Target, a phage head-tail adapter protein from Lactobacillales: MNITINDLNQRISFAEERTLVDEYGTPYGKEYVEFGSAWAHVSNLHGDEYYSALGLSLEKELKFTIRYRDDISEDTAITFRDNVYNITFIDNIRYRNRFMELRASLRGG

Starting binder, a nanobody of 118 residues: QVQLVESGGGLVQAGGSLRLSCAASRSDFRFSTMGWYRQAPGKQRELVADIFSTGSTFYADSVKGRFTIARDNAKNTAYLQMNSLKPEDTAVYYCNAKQIRGTARRLWGQGTQVTVSS

In silico complex, binder last:
């Protein structure tokens, strides 16, 4: 499959999780702090953009295809359209490190 | 409750400069990302620049090399230095700030008009 720059038309961001602590050091919550963004091609895990284009299906698992970068790990979160996604799998071998695919699941709110 | 207040807009001749400021009403409120968007008449709101709490930045291609975003985390303030302004930069400029707990929460300023005359 050939990916071109024009196929990367959705903006996503990358974030790290941070534990919120009170003045006594007691954890009370979590937040995400973004450190960068990229243009991405967004599809469901099967590559079927039909369901994404309808806007009627809740896609809990998405595939993000971006240009290769070396600061993304499976601990990195993705923010897309105000939702947070947990990366479940990274595949940069298929594109020989020109692009990378990030499989991710929607984090519950 | 926190609000974003923009300032620095106005009328300027092509080739000129403006500096926009966006201050959060509370300095103890931390944001993941602060940034600027703009909306010209008849167009959709578009990203101009983002700055992350780490100091990293992202610019729209149309403004790279002309605009510089900066932030002062202690003052919870973002700045947009706009140089070499062109008539196509004419728009309402909106400050945006993001906090992400569960889903992203976005805060928007009221907007400041920038008009660049030829």
């Amino acid at each position: 499959m050939n990916i071109t720059i024009n196929d990367l038309n959705q903006r996503i961001s990358f974030a790290e999780e941070r534990t919120l602590v009170d003045e006594y050091g007691t954890p009370y919550g979590k937040e995400y702090v973004e450190f960068g963004s990229a243009w991405a091609h967004v599809s469901n895990l099967h590559g079927d953009e039909y369901y994404s284009a309808l806007g009627l299906s809740l896609e809990k698992e998405l595939k993000f295809t971006i240009r290769y970068r070396d600061d993304i790990s499976e601990d990195t979160a993705i923010t897309f359209r105000d939702n947070v996604y947990n990366i479940t799998f990274i595949d940069n071998i298929r594109y020989r490190n020109r692009f990378m695919e990030l499989r991710a699941s929607l984090r519950g709110g | 409750q926190v609000q974003l207040v923009e300032s620095g807009g106005g009328l300027v001749q092509a080739g000129g400069s403006l500096r926009l400021s966006c201050a959060a009403s509370r300095s103890d409120f931390r944001f993941s990302t602060m940034g600027w968007y703009r909306q010209a008449p008849g167009k959709q709101r578009e990203l101009v620049a983002d700055i992350f709490s780490t100091g990293s930045t992202f610019y729209a291609d149309s403004v790279k090399g002309r605009f510089t975003i900066a932030r002062d985390n202690a003052k919870n303030t973002a700045y947009l230095q706009m140089n070499s302004l062109k008539p196509e930069d004419t728009a309402v400029y909106y400050c945006n700030a993001k906090q992400i707990r569960g889903t992203a929460r976005r805060l928007w300023g009221q907007g400041t008009q920038v008009t660049v005359s030829s």

The site is a surface of strands and loops centred on target E34, with each chain numbered sequentially rather than by an antibody scheme. Binder K98 forms a salt bridge with E34, while binder T33 hydrogen-bonds to its side chain and S32 to its backbone. In CDR2, F52 covers target E34 to G36 and F58 rests on target R11 and W39. CDR3 reaches target L20, E31, Y32 and D82.

All structures and effects on binding described here come from computational prediction, and none is measured. Each mutant is built on, and compared with, the best design so far, called the incumbent.

## Mutant 1: S32N, T33S, S53T

S32N and T33S in CDR1, together with S53T in CDR2, are predicted to impair binding severely. Binder S32 and T33 both hydrogen-bond to target E34, whereas S53 only grazes target V33 and E34. The mutant cannot be placed reliably, so its contacts are unknown, but the result suggests that even conservative changes can upset the geometry around E34.

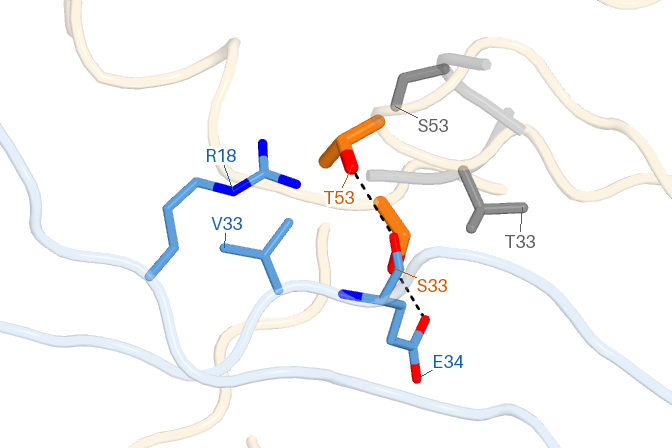
Binder mutations S53T and T33S near target R18, V33 and E34, with old side chains in gray, new ones in orange and target residues in blue. Throughout, dashed lines are the polar contacts of just the one model drawn; the text follows the consensus of the predictions, so the two can differ.

## Mutant 2: F52I, T54K, I100P

Predicted affinity falls steeply with F52I and T54K in CDR2 and I100P in CDR3. In the incumbent, F52 covers the target strand, T54 brushes target F35, and I100 shares a backbone hydrogen bond with target Y32. No dependable arrangement emerges for the mutant. Losing the flat ring may contribute, as may proline, which constrains the backbone and lacks an amide hydrogen.

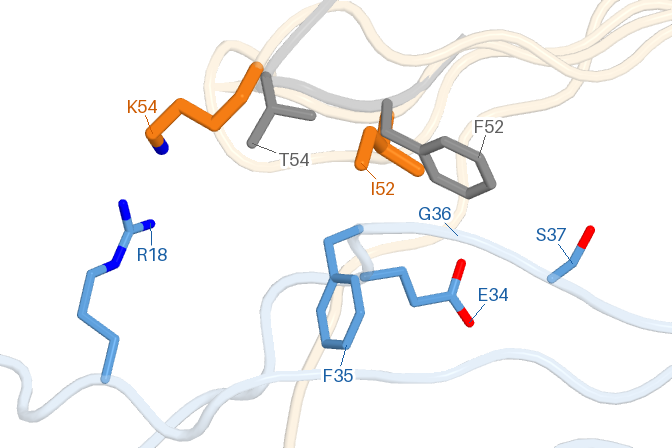
F52I and T54K, laid onto the incumbent's pose, beside target E34 to S37.

## Mutant 3: F58D, K98Y, I100H

Combining F58D in CDR2 with K98Y and I100H in CDR3 is predicted to destabilize the complex greatly. The mutations remove the ring on target R11 and W39, the positive charge paired with target E34, and the aliphatic group against target Y32. Any of these losses could explain why the binder's position becomes uncertain.

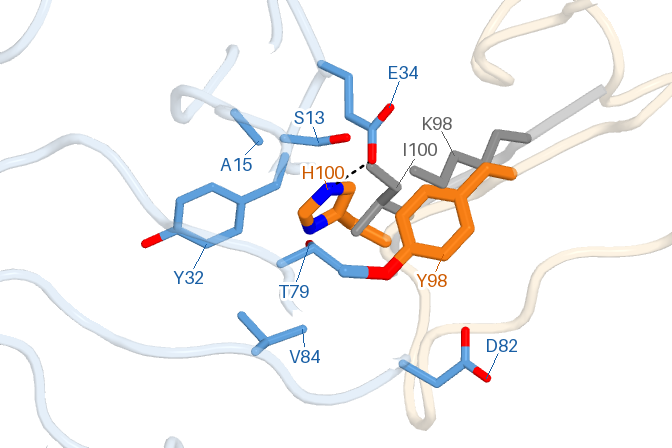
I100H and K98Y near target Y32, E34 and T79.

## Mutant 4: S32Y, D50E, I100L

S32Y in CDR1, D50E in CDR2 and I100L in CDR3 are predicted to improve binding, and this mutant becomes the incumbent. Binder E50 keeps the salt bridge to target R11 with a longer side chain. L100 loses the backbone hydrogen bond to target Y32 but still lies against target Y32 and E34, and now reaches T79. The binder's new Y32 gives up the serine's hydrogen bond and makes no lasting contact.

Elsewhere, binder R30 exchanges its proximity to the like-charged target R18 for a hydrogen bond to the backbone of target V21. Binder F31 settles on target L20 and V33, while R101 leaves L20. Less repulsion and new hydrophobic packing could explain the gain, although no single mutation can be credited.

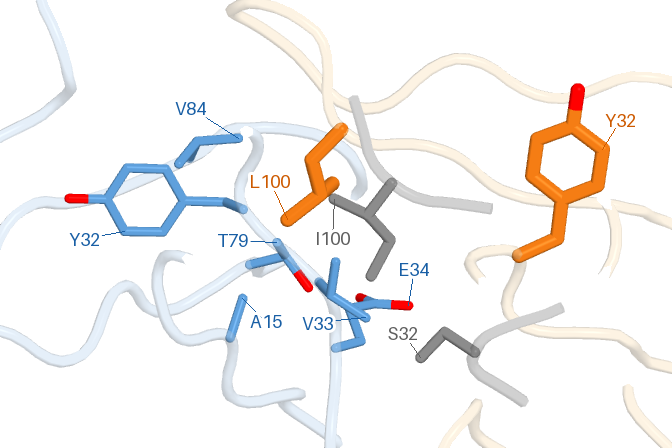
Binder I100L and S32Y near target Y32, V33, E34 and T79.

## Mutant 5: F52Y, L100Y, R106Y

With F52Y in CDR2 and L100Y and R106Y in CDR3, predicted affinity falls sharply. The mutant has no well-defined binding mode. Tyrosine cannot reproduce the salt bridge from binder R106 to target D82, and it may be too bulky for the space that L100 fills among target Y32, E34 and T79.

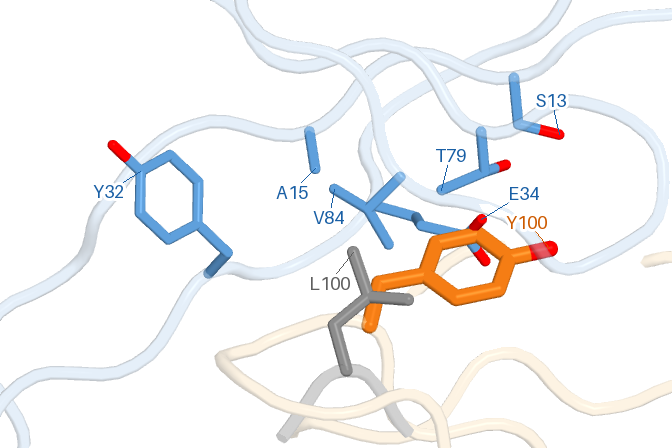
L100Y, laid onto the incumbent's pose, among target Y32, E34, T79 and V84.

## Mutant 6: L100I, R106T

The CDR3 pair L100I and R106T is predicted to impair binding strongly. L100I preserves the hydrophobic character facing target Y32 and T79, whereas R106T removes both the reach and the charge that engage target D82. The lost arginine is the likelier cause, although there is no trustworthy structure of the mutant complex to confirm this.

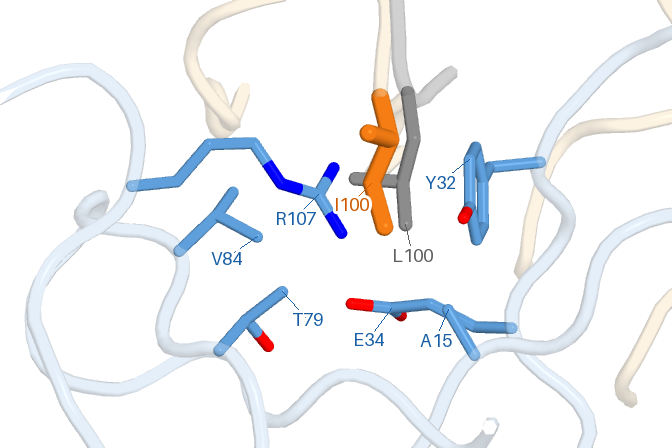
L100I beside target Y32, E34 and T79.

## Mutant 7: F31M, F52I, T103Y

One mutation in each CDR, namely F31M, F52I and T103Y, gives a large fall in predicted affinity. Binder F31 lies on target L20 and V33, F52 spans target E34 to S37, and T103 skims target D82 and V84. The new contacts cannot be resolved, but methionine and isoleucine may be poor substitutes for broad aromatic faces.

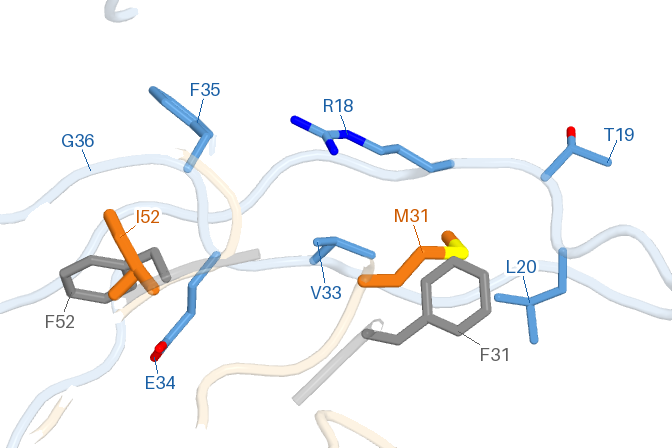
F52I and F31M near target L20 and V33 to G36.

## Mutant 8: S56W, A104N

S56W in CDR2 and A104N in CDR3 are predicted to destabilize the complex markedly. Both original residues are small, with S56 at the edge of target F35 and G36 and A104 against target D82. The mutant finds no convincing placement, perhaps because tryptophan crowds the strand or because asparagine's polar amide fits poorly beside D82.

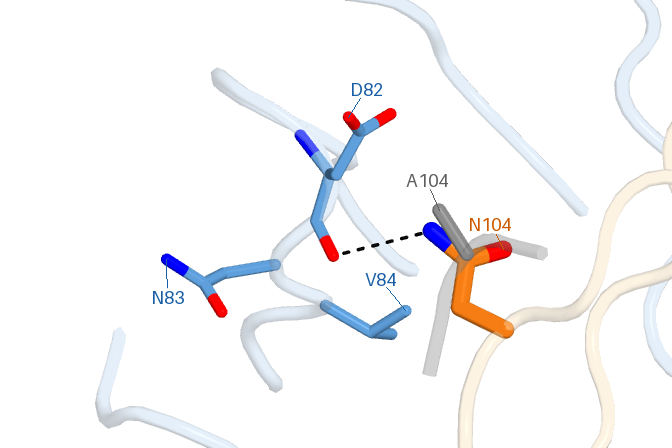
A104N beside target D82, N83 and V84.

## Mutant 9: R30L, G102L, T103I

Predicted affinity falls far below the incumbent's when R30L in CDR1 joins G102L and T103I in CDR3. Binder L30 loses the arginine's hydrogen bond to the backbone of target V21 and finds no replacement. L102 gains packing against target R107, while I103 remains as marginal as the threonine. The added packing apparently cannot offset the lost bond, or possibly the loss of glycine's flexibility.

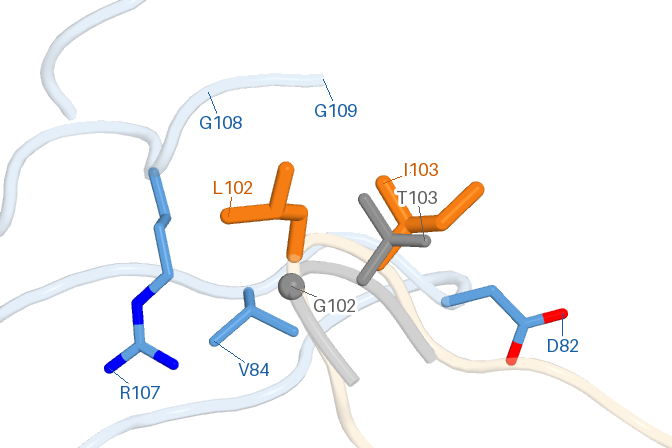
G102L and T103I near target D82, V84 and R107.

## Mutant 10: F31E, F52Y

F31E in CDR1 and F52Y in CDR2 are predicted to impair binding heavily. Binder E31 abandons the hydrophobic target residues L20 and V33 and only brushes R18. Y52 stays on the strand and adds a hydrogen bond to target S37. However, the incumbent's bonds from R30, S53 and T54 to the backbones of target V21, E34 and F35, respectively, all disappear. A new local bond can thus accompany a wider loosening of the interface.

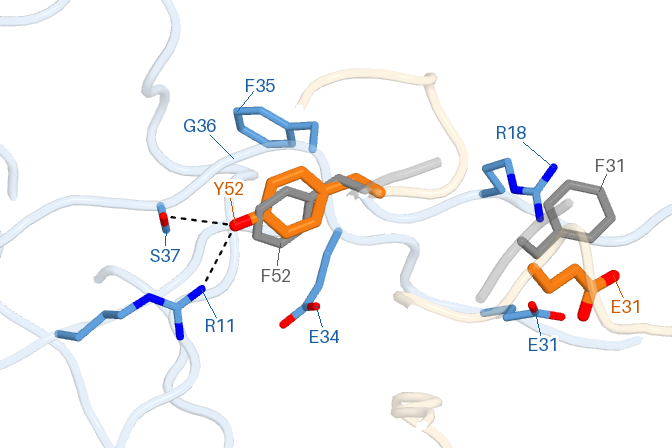
F52Y and F31E near target R18 and E34 to S37.

## Mutant 11: F52K, G102I

A large destabilization of the complex is predicted for F52K in CDR2 with G102I in CDR3. A flexible, charged chain replaces the ring over target E34 to S37, and a branched residue replaces the glycine near target V84 and R107. The binder's orientation is left undetermined, plausibly through poorer packing or a strained loop.

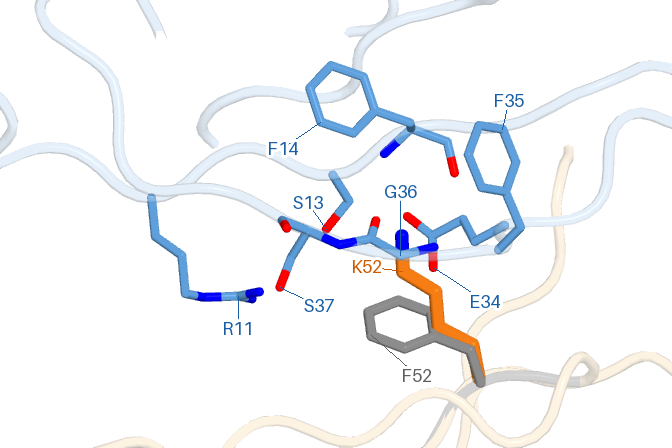
F52K, laid onto the incumbent's pose, near target R11 and E34 to S37.

## Mutant 12: F31L, G102L

When F31L in CDR1 is paired with G102L in CDR3, predicted affinity falls drastically. No reliable complex is obtained. Leucine may cover target L20 and V33 less well than binder F31 does, but G102L also occurs in mutant 9 and could itself be responsible.

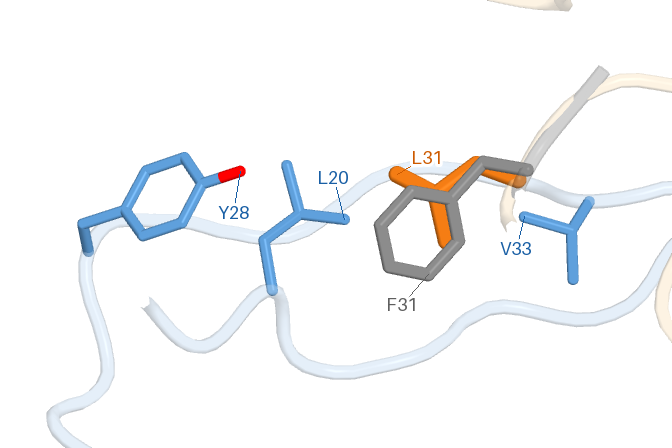
F31L beside target L20, Y28 and V33.

## Mutant 13: G102M, T103M

The adjacent CDR3 mutations G102M and T103M are predicted to impair binding, though less severely than the preceding pair. Binder M102 extends toward target G108 and G109, and M103 toward target N83, but their contacts remain as glancing as the originals. Long side chains seem to bury too little surface here to repay their cost.

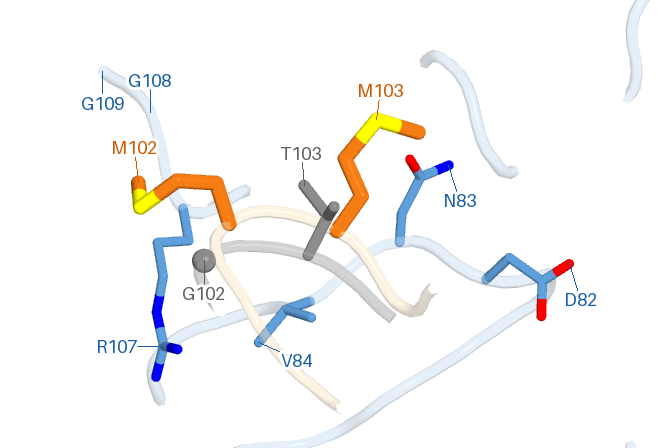
G102M and T103M near target D82 to V84 and R107 to G109.

## Mutant 14: F52H, T54I

Within CDR2, F52H and T54I are predicted to destabilize the complex severely. The incumbent's T54 rests on target F35 and hydrogen-bonds to its backbone, a role suited to a hydroxyl group that isoleucine lacks. Histidine also offers the strand a smaller, more polar ring than F52. Either change might account for the mutant's ill-defined position.

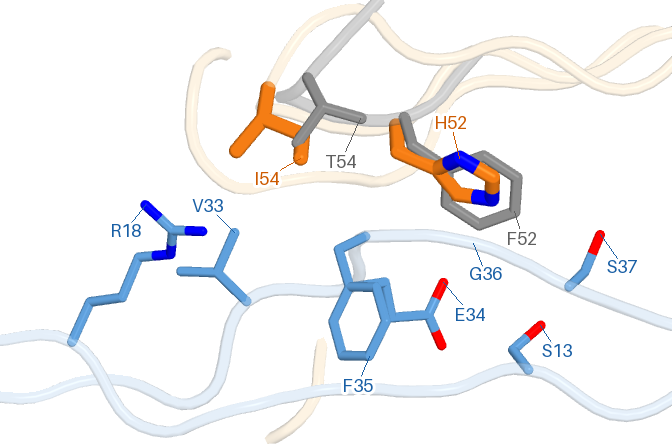
F52H and T54I along target V33 to S37.

## Mutant 15: S56L, L100D

Predicted affinity falls greatly with S56L in CDR2 and L100D in CDR3. Binder S56 makes little contact, whereas L100 is packed among target Y32, E34 and T79. Aspartate there would lose hydrophobic contact and bring a negative charge near E34, a plausible penalty even though the mutant's own contacts cannot be established.

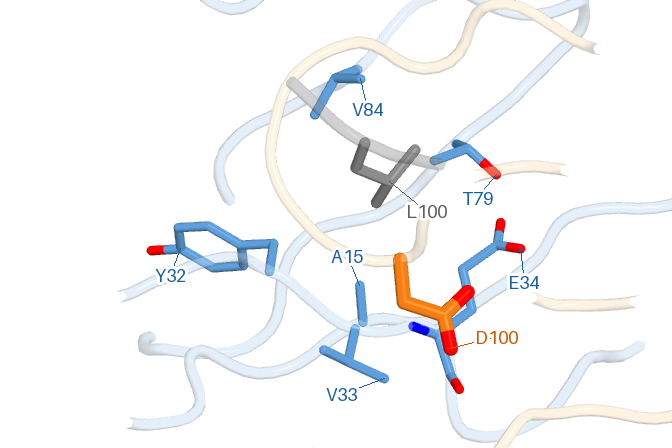
L100D, laid onto the incumbent's pose, near target Y32, E34 and T79.

## Mutant 16: S56W, F58Y, A104N

S56W and F58Y in CDR2, with A104N in CDR3, are predicted to impair binding strongly. This repeats mutant 8 with a hydroxyl added to the ring facing target R11 and W39, and again the binder cannot be positioned with confidence. F58Y does not rescue the pair, but its own effect remains unknown.

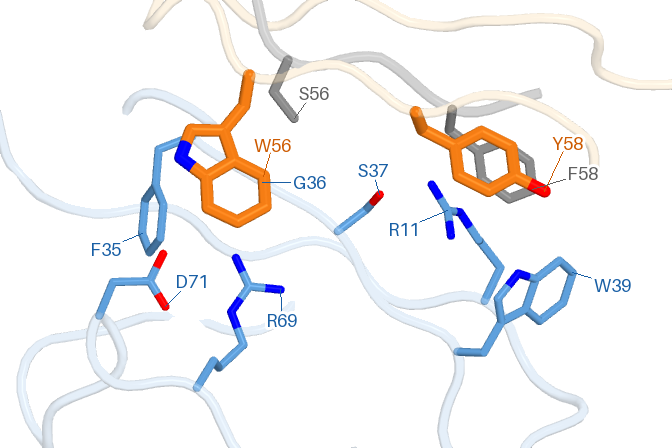
S56W and F58Y near target R11, F35, G36 and W39.

## Mutant 17: S56N, A104V

With S56N in CDR2 and A104V in CDR3, predicted affinity rises, and both mutations pass into the incumbent. Binder N56 hydrogen-bonds to the backbone of target F35, which serine only grazes. V104 keeps the contact with target D82 and adds T79, while binder L100 gains target V84.

These positions can therefore change, despite mutants 8, 15 and 16. A modest polar group seems to suit the exposed backbone at F35, and a compact hydrophobic one the surface at T79, although their contributions are not separated.

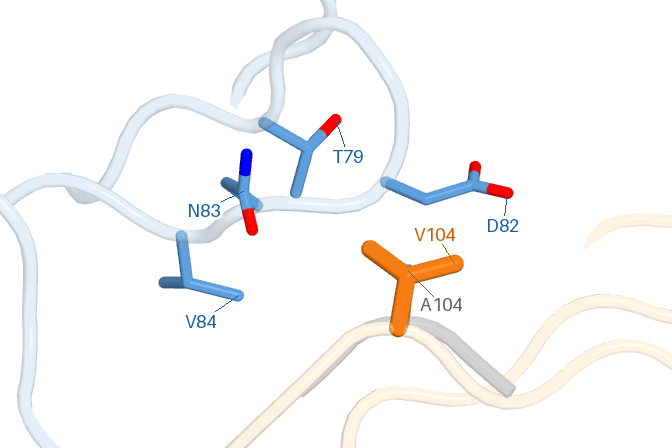
A104V beside target T79, D82, N83 and V84.

## Mutant 18: Y32S, L100I

The reversions Y32S in CDR1 and L100I in CDR3 are predicted to stabilize the complex, and both are retained. Binder S32, like the tyrosine, has no persistent target contact. I100 packs against target Y32 and T79 but gives up E34 and V84, so the contacts do not explain the gain. The tolerance of L100I here supports R106T as the liability in mutant 6, though the backgrounds differ.

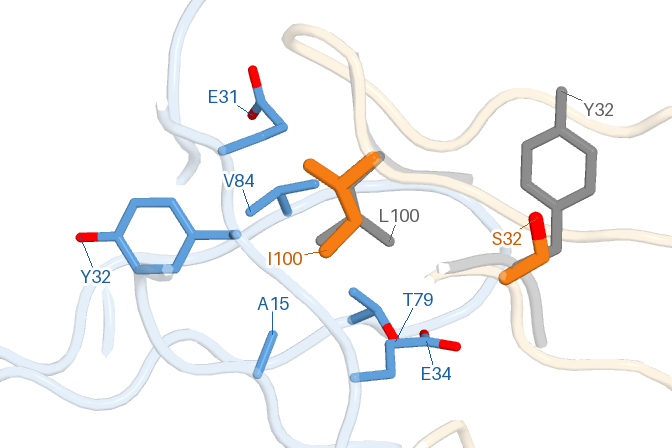
Binder L100I and Y32S near target Y32, E34, T79 and V84.

## The resulting design

Mutant 18 is the best design overall: QVQLVESGGGLVQAGGSLRLSCAASRSDFRFSTMGWYRQAPGKQRELVAEIFSTGNTFYADSVKGRFTIARDNAKNTAYLQMNSLKPEDTAVYYCNAKQIRGTVRRLWGQGTQVTVSS

Its predicted binding is far better than that of the starting nanobody, and its interface is modelled with confidence. It differs from the start only by D50E, S56N and A104V. The CDR1 contacts gained in mutant 4 survive both reversions, but the salt bridge from binder E50 to target R11 is no longer evident, leaving the role of E50 uncertain.

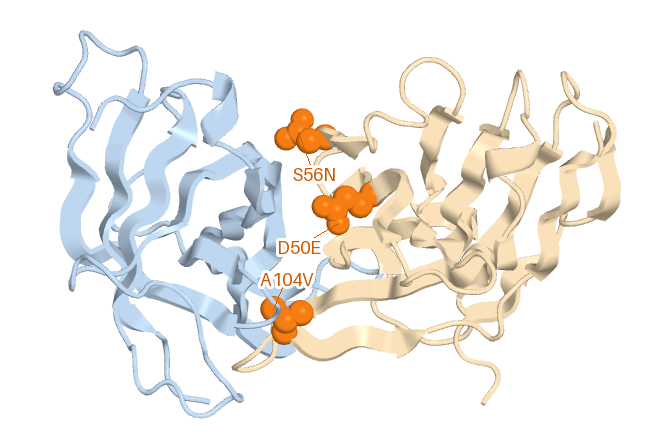
The whole final complex, with the target in pale blue, the binder in pale orange and side chains that differ from the start as orange spheres.

## What the target asks of a binder

The predictions favor a binder that engages the target strand from E34 to S37 through both packing and hydrogen bonds. Binder F52 supplies a flat, nonpolar ring, K98 and T33 supply a positive charge and a hydroxyl for target E34, and the small polar residues S53, T54 and N56 bond to the target backbone. On the flanks, aromatic F31 covers target L20 and V33, F58 covers target R11 and W39, and R30 reaches the backbone of target V21 and D22. In CDR3, the favored residues are aliphatic at position 100 against target Y32 and T79, compact and hydrophobic at 104, and positively charged at 106 beside target D82.

The predictions disfavor mutants that replace binder F31 or F52, remove the charge at 98 or 106, place proline or a polar or aromatic residue at 100, or add hydrophobic bulk at 56, 102 or 103. Because every mutant combines mutations, these preferences are inferred rather than isolated. They point toward preserving the aromatic contacts and the salt bridges to target E34 and D82, while modestly extending side chains that already lie close to a suitable partner.